The target was a DUF4144 family protein from Shewanella.

Target sequence: MTTAPKNELTDVCWPALWLAAQADELVVVEDLHDLIALAGEQYRLVNVADRLIDSQLQQWCWQDNAWLHQPARCTLVELTEHFRRHAALCNVCCLEKLTFPDFTTLINTLKSID

Starting nanobody (VHH), numbered sequentially rather than by an antibody scheme: QVQLQESGGGLVQAGGSLRLSCAASGNTFSIQAMGWYRQAPGKEREFVASILRDGSTRYADSVKGRFTISRDNAKNTVYLQMNSLKPEDTAVYYCAVIAQYRRRPRALYLYWGQGTQVTVSS

The predicted pose of the binder on its target:
């Protein structure tokens, strides 16, 4: 049983995935250090409808200079679809039958491709 | 709304030191993360250092051992102590914060400063 450390600001369960709305790109966000670092790199490109999906499939949508929590969770099915689109950008072979048993397996697989 | 004001930039000789400050003002429940970035002419903005509310820090490899990030929670201010400066450290330095408000405790707001110039001559 793991609770968020007191030093974590938010209800975000790390690690998380940043989903770029306009580029089929997935980026791993390991913690709040990664989030603030990534925001600097993506500042010019952060778009309305970019999402942050945490390890419990909670989601935040980027709007008005903020990640705003959304009441509906992402599903592993939807996240797998985004994975396939990202993998296609990395010239990974077609993996139409690929499914993941959980978020952890998906994110570890993502880290093994570029 | 949070507003950020950077200060402490300027011209310094190689090997010298500068201390940057970024003061956050405005009503906020908590400032959970603060960071510094820099952008040199003709280059992409790059991460320099970050510090979380619990005091944990992270540094880009290019500045480890030379730069120290710290924060004063009472003043909502982040500092970047830059020692052993090199000409390649020349850039506009920006601070950023991730803030949380009591009215929307699950939202993570990002704010940027206007930047301060650091020039290292040799």
């Amino acid at each position: 049983m793991t609770t968020a450390p007191k030093n974590e600001l938010t209800d975000v369960c790390w690690p998380a995935l940043w989903l770029a709305a306009q580029a089929d790109e997935l980026v791993v966000v390991e913690d709040l250090h990664d989030l603030i670092a990534l925001a600097g790199e993506q500042y010019r490109l952060v778009n309305v409808a970019d999402r942050l999906i945490d390890s419990q499939l909670q989601q935040w949508c980027w709007q008005d200079n903020a990640w705003l929590h959304q009441p509906a969770r992402c599903t592993l099915v939807e996240l797998t679809e985004h994975f396939r689109r990202h993998a296609a950008l990395c010239n990974v072979c077609c993996l139409e039958k690929l499914t993941f048993p959980d978020f952890t397996t998906l994110i570890n697989t993502l880290k093994s491709i570029d | 709304q949070v507003q950020l004001q950077e200060s402490g930039g300027g011209l310094v000789q190689a090997g010298g030191s500068l201390r940057l400050s970024c003061a956050a003002s405005g009503n906020t429940f908590s400032i959970q993360a603060m960071g510094w970035y820099r952008q040199a002419p003709g280059k992409e903005r790059e991460f320099v250092a970050s510090i979380l509310r619990d005091g944990s820090t992270r540094y880009a490899d290019s500045v480890k051992g030379r730069f120290t990030i710290s924060r004063d929670n009472a003043k909502n201010t982040v500092y970047l102590q830059m020692n052993s400066l090199k000409p390649e450290d020349t850039a506009v330095y920006y601070c950023a914060v991730i803030a949380q408000y009591r009215r929307r405790p699950r939202a993570l707001y990002l704010y940027w400063g206007q930047g301060t110039q650091v020039t290292v001559s040799s």

All structures and effects described here came from comparing computed models of the complex, and none was measured.

## Design 1: L110->Q

The starting nanobody served as the first reference. Its CDR3 residue L110 packed against the target's A39 and W62 and hydrogen-bonded through its backbone to the target's N65. Introducing L110->Q brought a steep decline in predicted binding. The variant could not be placed on the target with confidence. Glutamine is close to leucine in size, but its polar amide was probably a poor match for a methyl group and an indole ring.

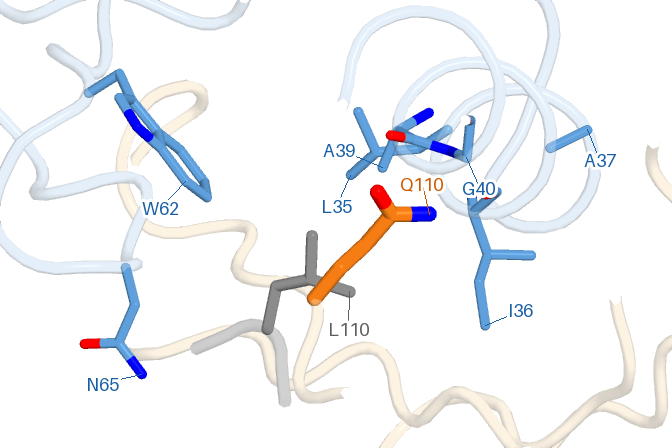
L110->Q on the earlier pose near the target's A39, W62 and N65, with the old side chain gray, the new one orange and target residues blue. In every panel, a dashed line is a polar contact in that particular model; the text goes by what most predictions agree on, which may be fewer bonds.

## Design 2: Y109->P

The neighboring CDR3 residue, Y109, rested on A66 in a target strand. The thing to know about Y109->P is that it greatly weakened the modelled interaction, leaving no reliable binding geometry. Proline restricts the backbone and lacks an amide hydrogen. It may have distorted a segment in which both flanking binder residues, L108 and L110, made backbone hydrogen bonds to the target.

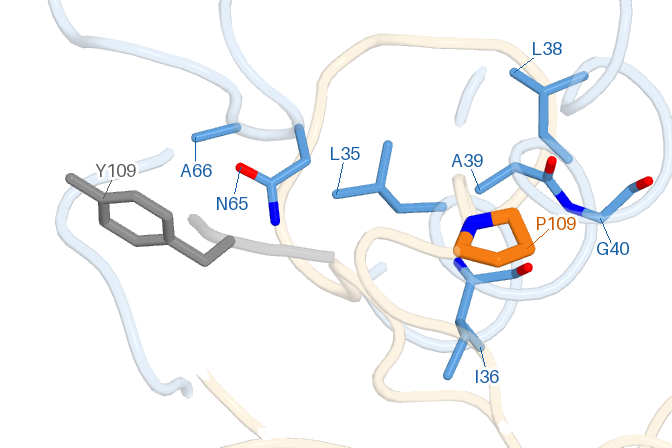
Y109->P on the earlier pose, with the target's A39, N65 and A66.

## Design 3: R104->L

R104, also in CDR3, only grazed the target's L68. Engineered into the reference, R104->L tightened predicted binding, and this design became the new reference. The leucine made no persistent contact with the target, so the contacts did not explain the gain. An indirect effect on the shape of this arginine-rich loop was one possibility.

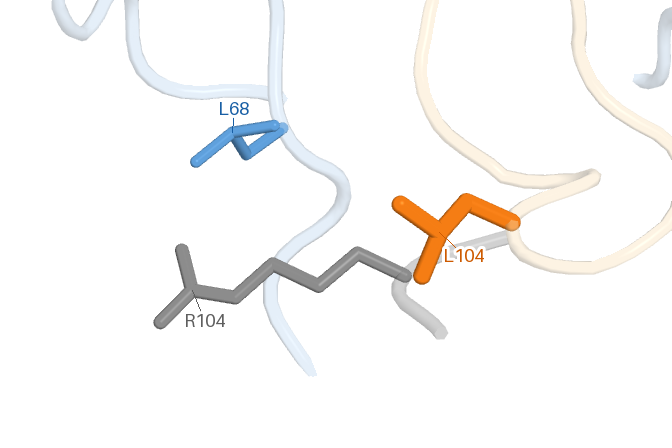
R104->L beside the target's L68.

## Design 4: S50->N

In CDR2, S50 formed a hydrogen bond with H33 on a target helix. The verdict on S50->N was sharply reduced binding in the prediction, and no dependable complex emerged. Asparagine can also form hydrogen bonds, but it is larger and holds its polar atoms farther from the backbone. The site probably suited the short reach of serine.

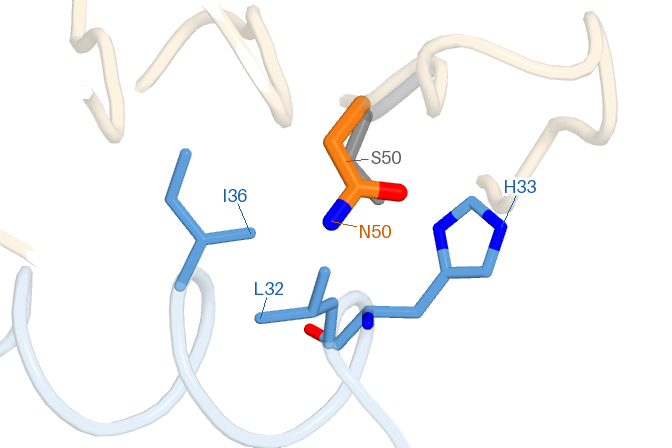
S50->N on the earlier pose, with the target's L32, H33 and I36.

## Design 5: R106->L

R106 in CDR3 made a salt bridge with the target's D11, packed on D11 and H69, and hydrogen-bonded to the target's Q58, W60 and H69. Introducing R106->L produced no appreciable shift in predicted binding, and the reference kept its arginine. Leucine packed on the target's T10 and H69 and retained the backbone pairing with H69, while the binder's Q100 lost a hydrogen bond to the target's L9. The arginine's elaborate polar network apparently added little net benefit, as often happens where water competes for the same groups.

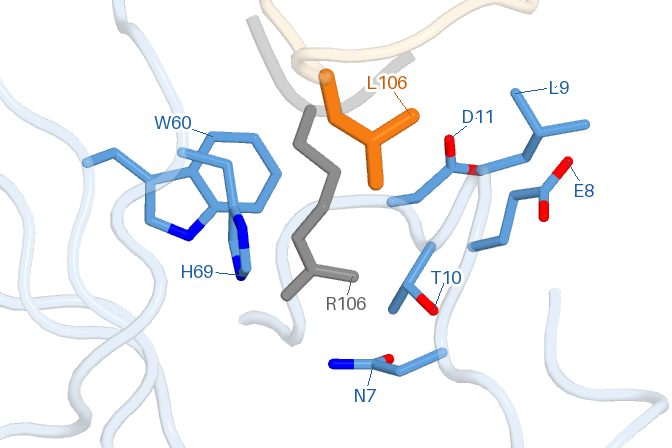
R106->L with the target's T10, D11, W60 and H69.

## Design 6: R58->Y

The binder's R58, in CDR2, formed salt bridges with the target's D31 and D34 and lay against its H33. What stood out about R58->Y was that it severely weakened the computed interaction. The binder's position became uncertain. A neutral, rigid ring could not supply the charge that had complemented the two carboxylates, which was the likely cause.

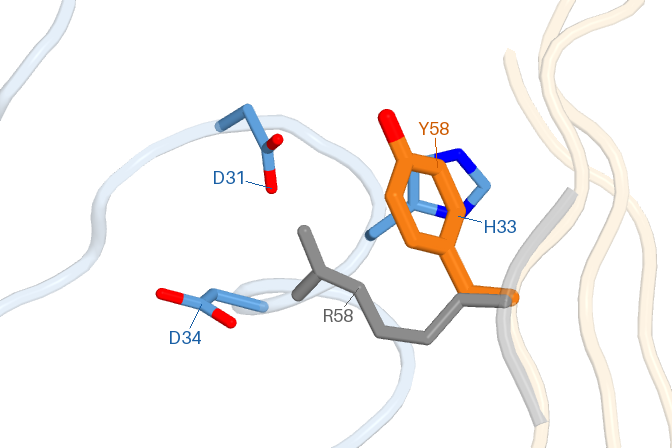
R58->Y on the earlier pose, with the target's D31, H33 and D34.

## Design 7: Q32->Y

Q32 in the binder's CDR1 packed against T10, near the target's N-terminus. Built into the reference, Q32->Y loosened predicted binding drastically and yielded no trustworthy arrangement of the two chains. The loss of one modest contact hardly explained so large an effect. The ring may have crowded the target or disturbed the binder's own loops.

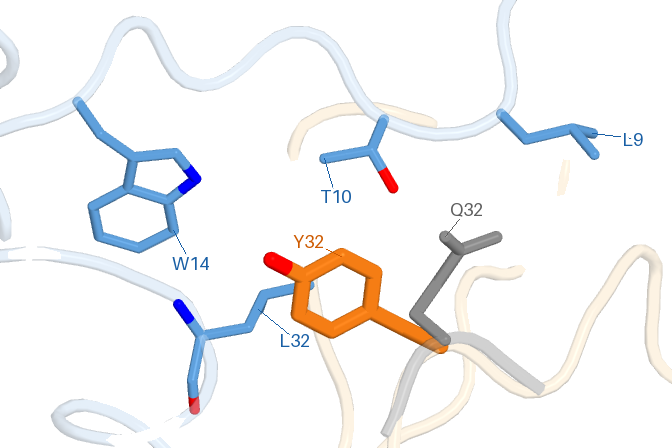
Q32->Y on the earlier pose, with the target's L9, T10, W14 and L32.

## Design 8: A96->L

A96, at the base of CDR3, barely reached I36 on the target helix. The verdict on A96->L was improved predicted binding, and the replacement was carried forward with R104->L. Leucine packed properly on I36. The binder's A33 also gained contacts with the target's L32 and I36, and its framework residue Y37 gained a hydrogen bond to the backbone of the target's G40. The longer aliphatic side chain probably filled a gap and seated the helix more snugly.

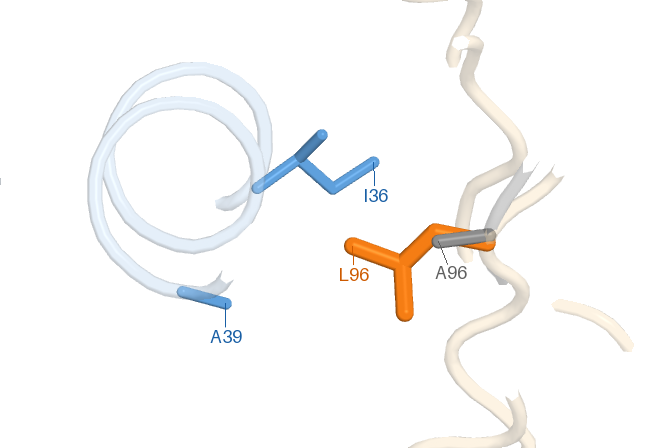
A96->L with the target's I36 and A39.

## Design 9: L108->W

L108 in CDR3 packed on the target's T10 and W67 and paired with W67 through the backbone. Introducing L108->W led to a decline in modelled binding. Tryptophan kept both interactions with W67 and reached the target's V12 and L35, but the binder's F47 lost contact with the target's I36, and its I98 with L35. The binder's Q100 also lost a hydrogen bond to T10. The large ring seemed to have won its contacts at the expense of neighboring packing.

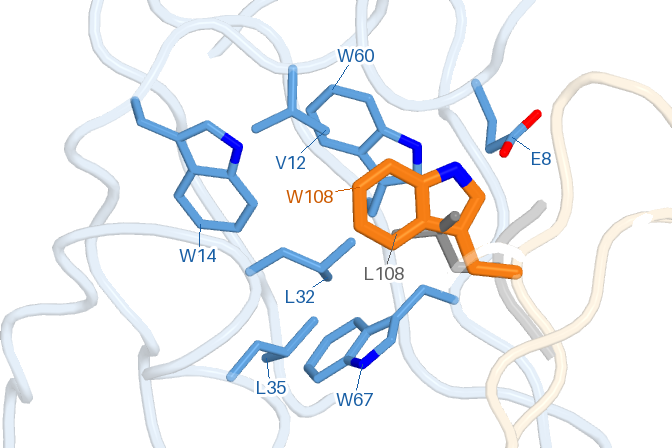
L108->W with the target's V12, L35 and W67.

## Design 10: R58->K

In the reference, the binder's R58 still bridged the target's D31 and D34 and leaned on H33. The point about R58->K was that it left the predicted interaction essentially alone, and it was not adopted. Lysine kept the H33 contact and the salt bridge to D34, though not that to D31. Elsewhere, the binder's E44 gained a salt bridge with the target's R44. Taken with the tyrosine result, this suggested that a positive charge on a flexible chain mattered more than arginine itself.

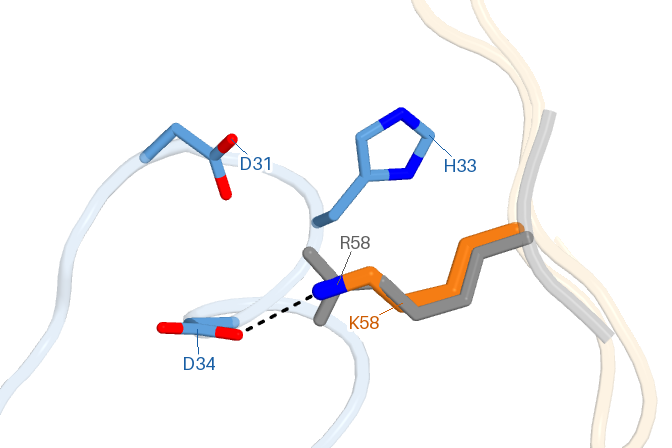
R58->K with the target's D31, H33 and D34.

## Design 11: S50->Y

The binder's S50 now packed on the target's I36 as well as hydrogen-bonding to H33. Engineered into the reference, S50->Y greatly loosened computed binding, and the model settled on no convincing complex. Tyrosine offered a hydroxyl, but at the far end of a bulky ring. Together with the asparagine result, this pointed to very limited room against the helix.

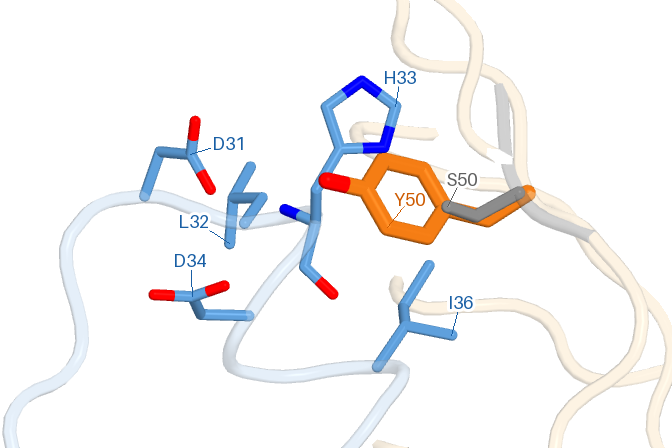
S50->Y on the earlier pose, with the target's L32, H33 and I36.

## Design 12: L110->Q

This replacement recurred in a reference that now carried L96 and L104, where the binder's L110 packed on the target's W62 and paired with the backbone of N65. The verdict on L110->Q was heavily reduced predicted binding. The binder shifted, and glutamine held no lasting target contact. The binder's Y37 and F47 stopped packing on the target's A37, and its S56 lost a backbone hydrogen bond to H33. Gains elsewhere evidently had not removed the need for leucine's nonpolar fit.

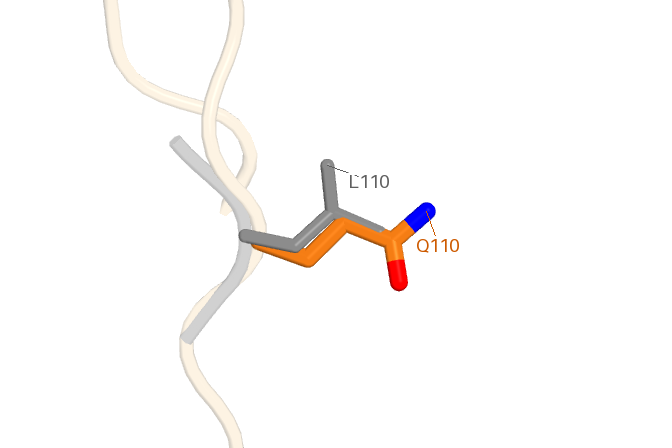
L110->Q with the earlier binder laid onto the variant's pose and no target residues drawn.

## Design 13: S56->D

S56 in CDR2 hydrogen-bonded to the target's H33 through both backbone and side chain. Introducing S56->D gave no real change in predicted binding, so serine stayed. Aspartate reproduced both bonds. A short side chain with an oxygen able to engage histidine appeared sufficient, and the added charge brought no evident advantage.

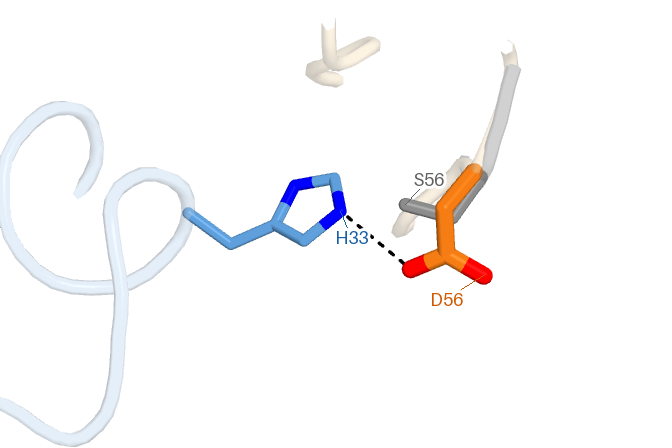
S56->D beside the target's H33.

## Design 14: I98->A

I98 in CDR3 packed against L35 and I36 of the target helix. The thing to note about I98->A is that it weakened the modelled interaction. Alanine only brushed I36, the binder's F47 and S50 lost their packing on that residue too, and its Q100 lost a hydrogen bond to the target's T10. Trimming the side chain probably opened a gap in the hydrophobic cluster, the converse of the change at binder position 96.

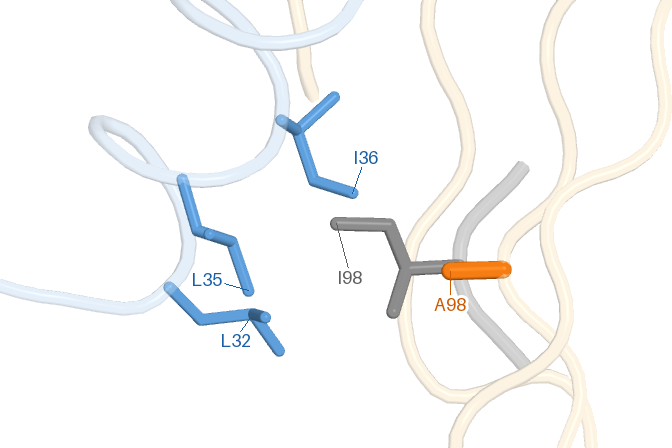
I98->A with the target's L32, L35 and I36.

## Design 15: Q100->Y

Q100 in CDR3 packed on the target's L9 and T10 and hydrogen-bonded to their backbones. Placed in the reference, Q100->Y tightened predicted binding and was carried forward with the two earlier replacements. Tyrosine gave up those bonds and packed on the target's D11. The binder's A107 gained contact with the target's L68, its W112 moved from the target's G40 to A39, and its Y37 lost packing on A37. The benefit may have come from this resettling as much as from the ring itself.

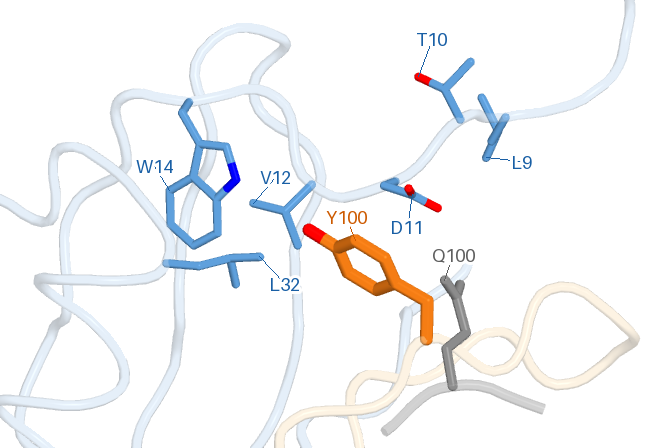
Q100->Y with the target's L9, T10 and D11.

## Design 16: L110->Y

The binder's L110 continued to rest on the target's W62 and pair with the backbone of N65. The verdict on L110->Y was a large loss of computed binding, with no well-defined placement on the target. An aromatic ring might have stacked on tryptophan, but tyrosine is longer and flatter than leucine and ends in a polar group. Along with the glutamine results, this implied a site selective for compact, nonpolar side chains.

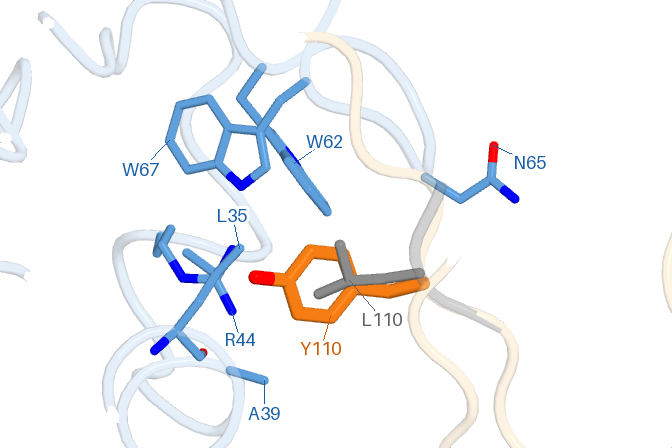
L110->Y on the earlier pose, with the target's A39, W62 and N65.

## Design 17: Y100->D

The binder's Y100 packed against D11 in a target loop. Introducing Y100->D left predicted binding about the same, and the reference retained tyrosine. Aspartate packed on the target's T10 and hydrogen-bonded to the backbone of D11, despite lying near that residue's negative charge. The binder's R102 gained contacts with the target's E8 and T10, and its L52 with L9. These may have offset the repulsion, and the result suggested that an aromatic ring was not essential here.

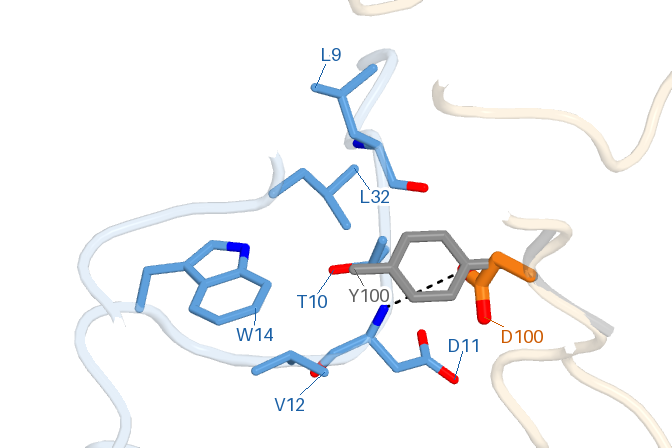
Y100->D with the target's L9, T10 and D11.

## The resulting design and the target's preferences

The best design overall carried A96->L + Q100->Y + R104->L. Its interface was modelled with confidence, and its predicted binding far exceeded that of the starting nanobody.

Final sequence: QVQLQESGGGLVQAGGSLRLSCAASGNTFSIQAMGWYRQAPGKEREFVASILRDGSTRYADSVKGRFTISRDNAKNTVYLQMNSLKPEDTAVYYCLVIAYYRRLPRALYLYWGQGTQVTVSS

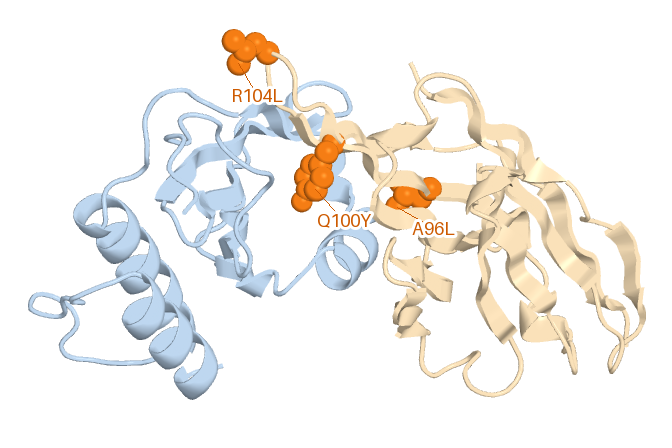
The whole final complex, with the target pale blue, the binder pale orange and the side chains differing from the start as orange spheres.

The predictions favored close hydrophobic packing on the target helix at L32, L35 and I36, where binder L96 and I98 each outperformed alanine. The binder's A33, Y37, F47 and L52 also lined this helix but were never varied. Around the target's H33, the models favored a small serine at binder position 50, serine or aspartate at 56, and arginine or lysine at 58 to meet the target's D34.

A second anchor was the backbone pairing of binder residues 106, 108 and 110 with the target's H69, W67 and N65. Leucine was preferred at 108 and especially at 110, against the target's W62. Binder positions 100 and 106 accepted quite different chemistry, and leucine at 104 helped for reasons the contacts did not reveal. The changes to avoid, according to the predictions, were proline at binder position 109, added bulk at 32, 50 or 108, a polar or aromatic residue at 110, truncation at 98 and loss of the positive charge at 58.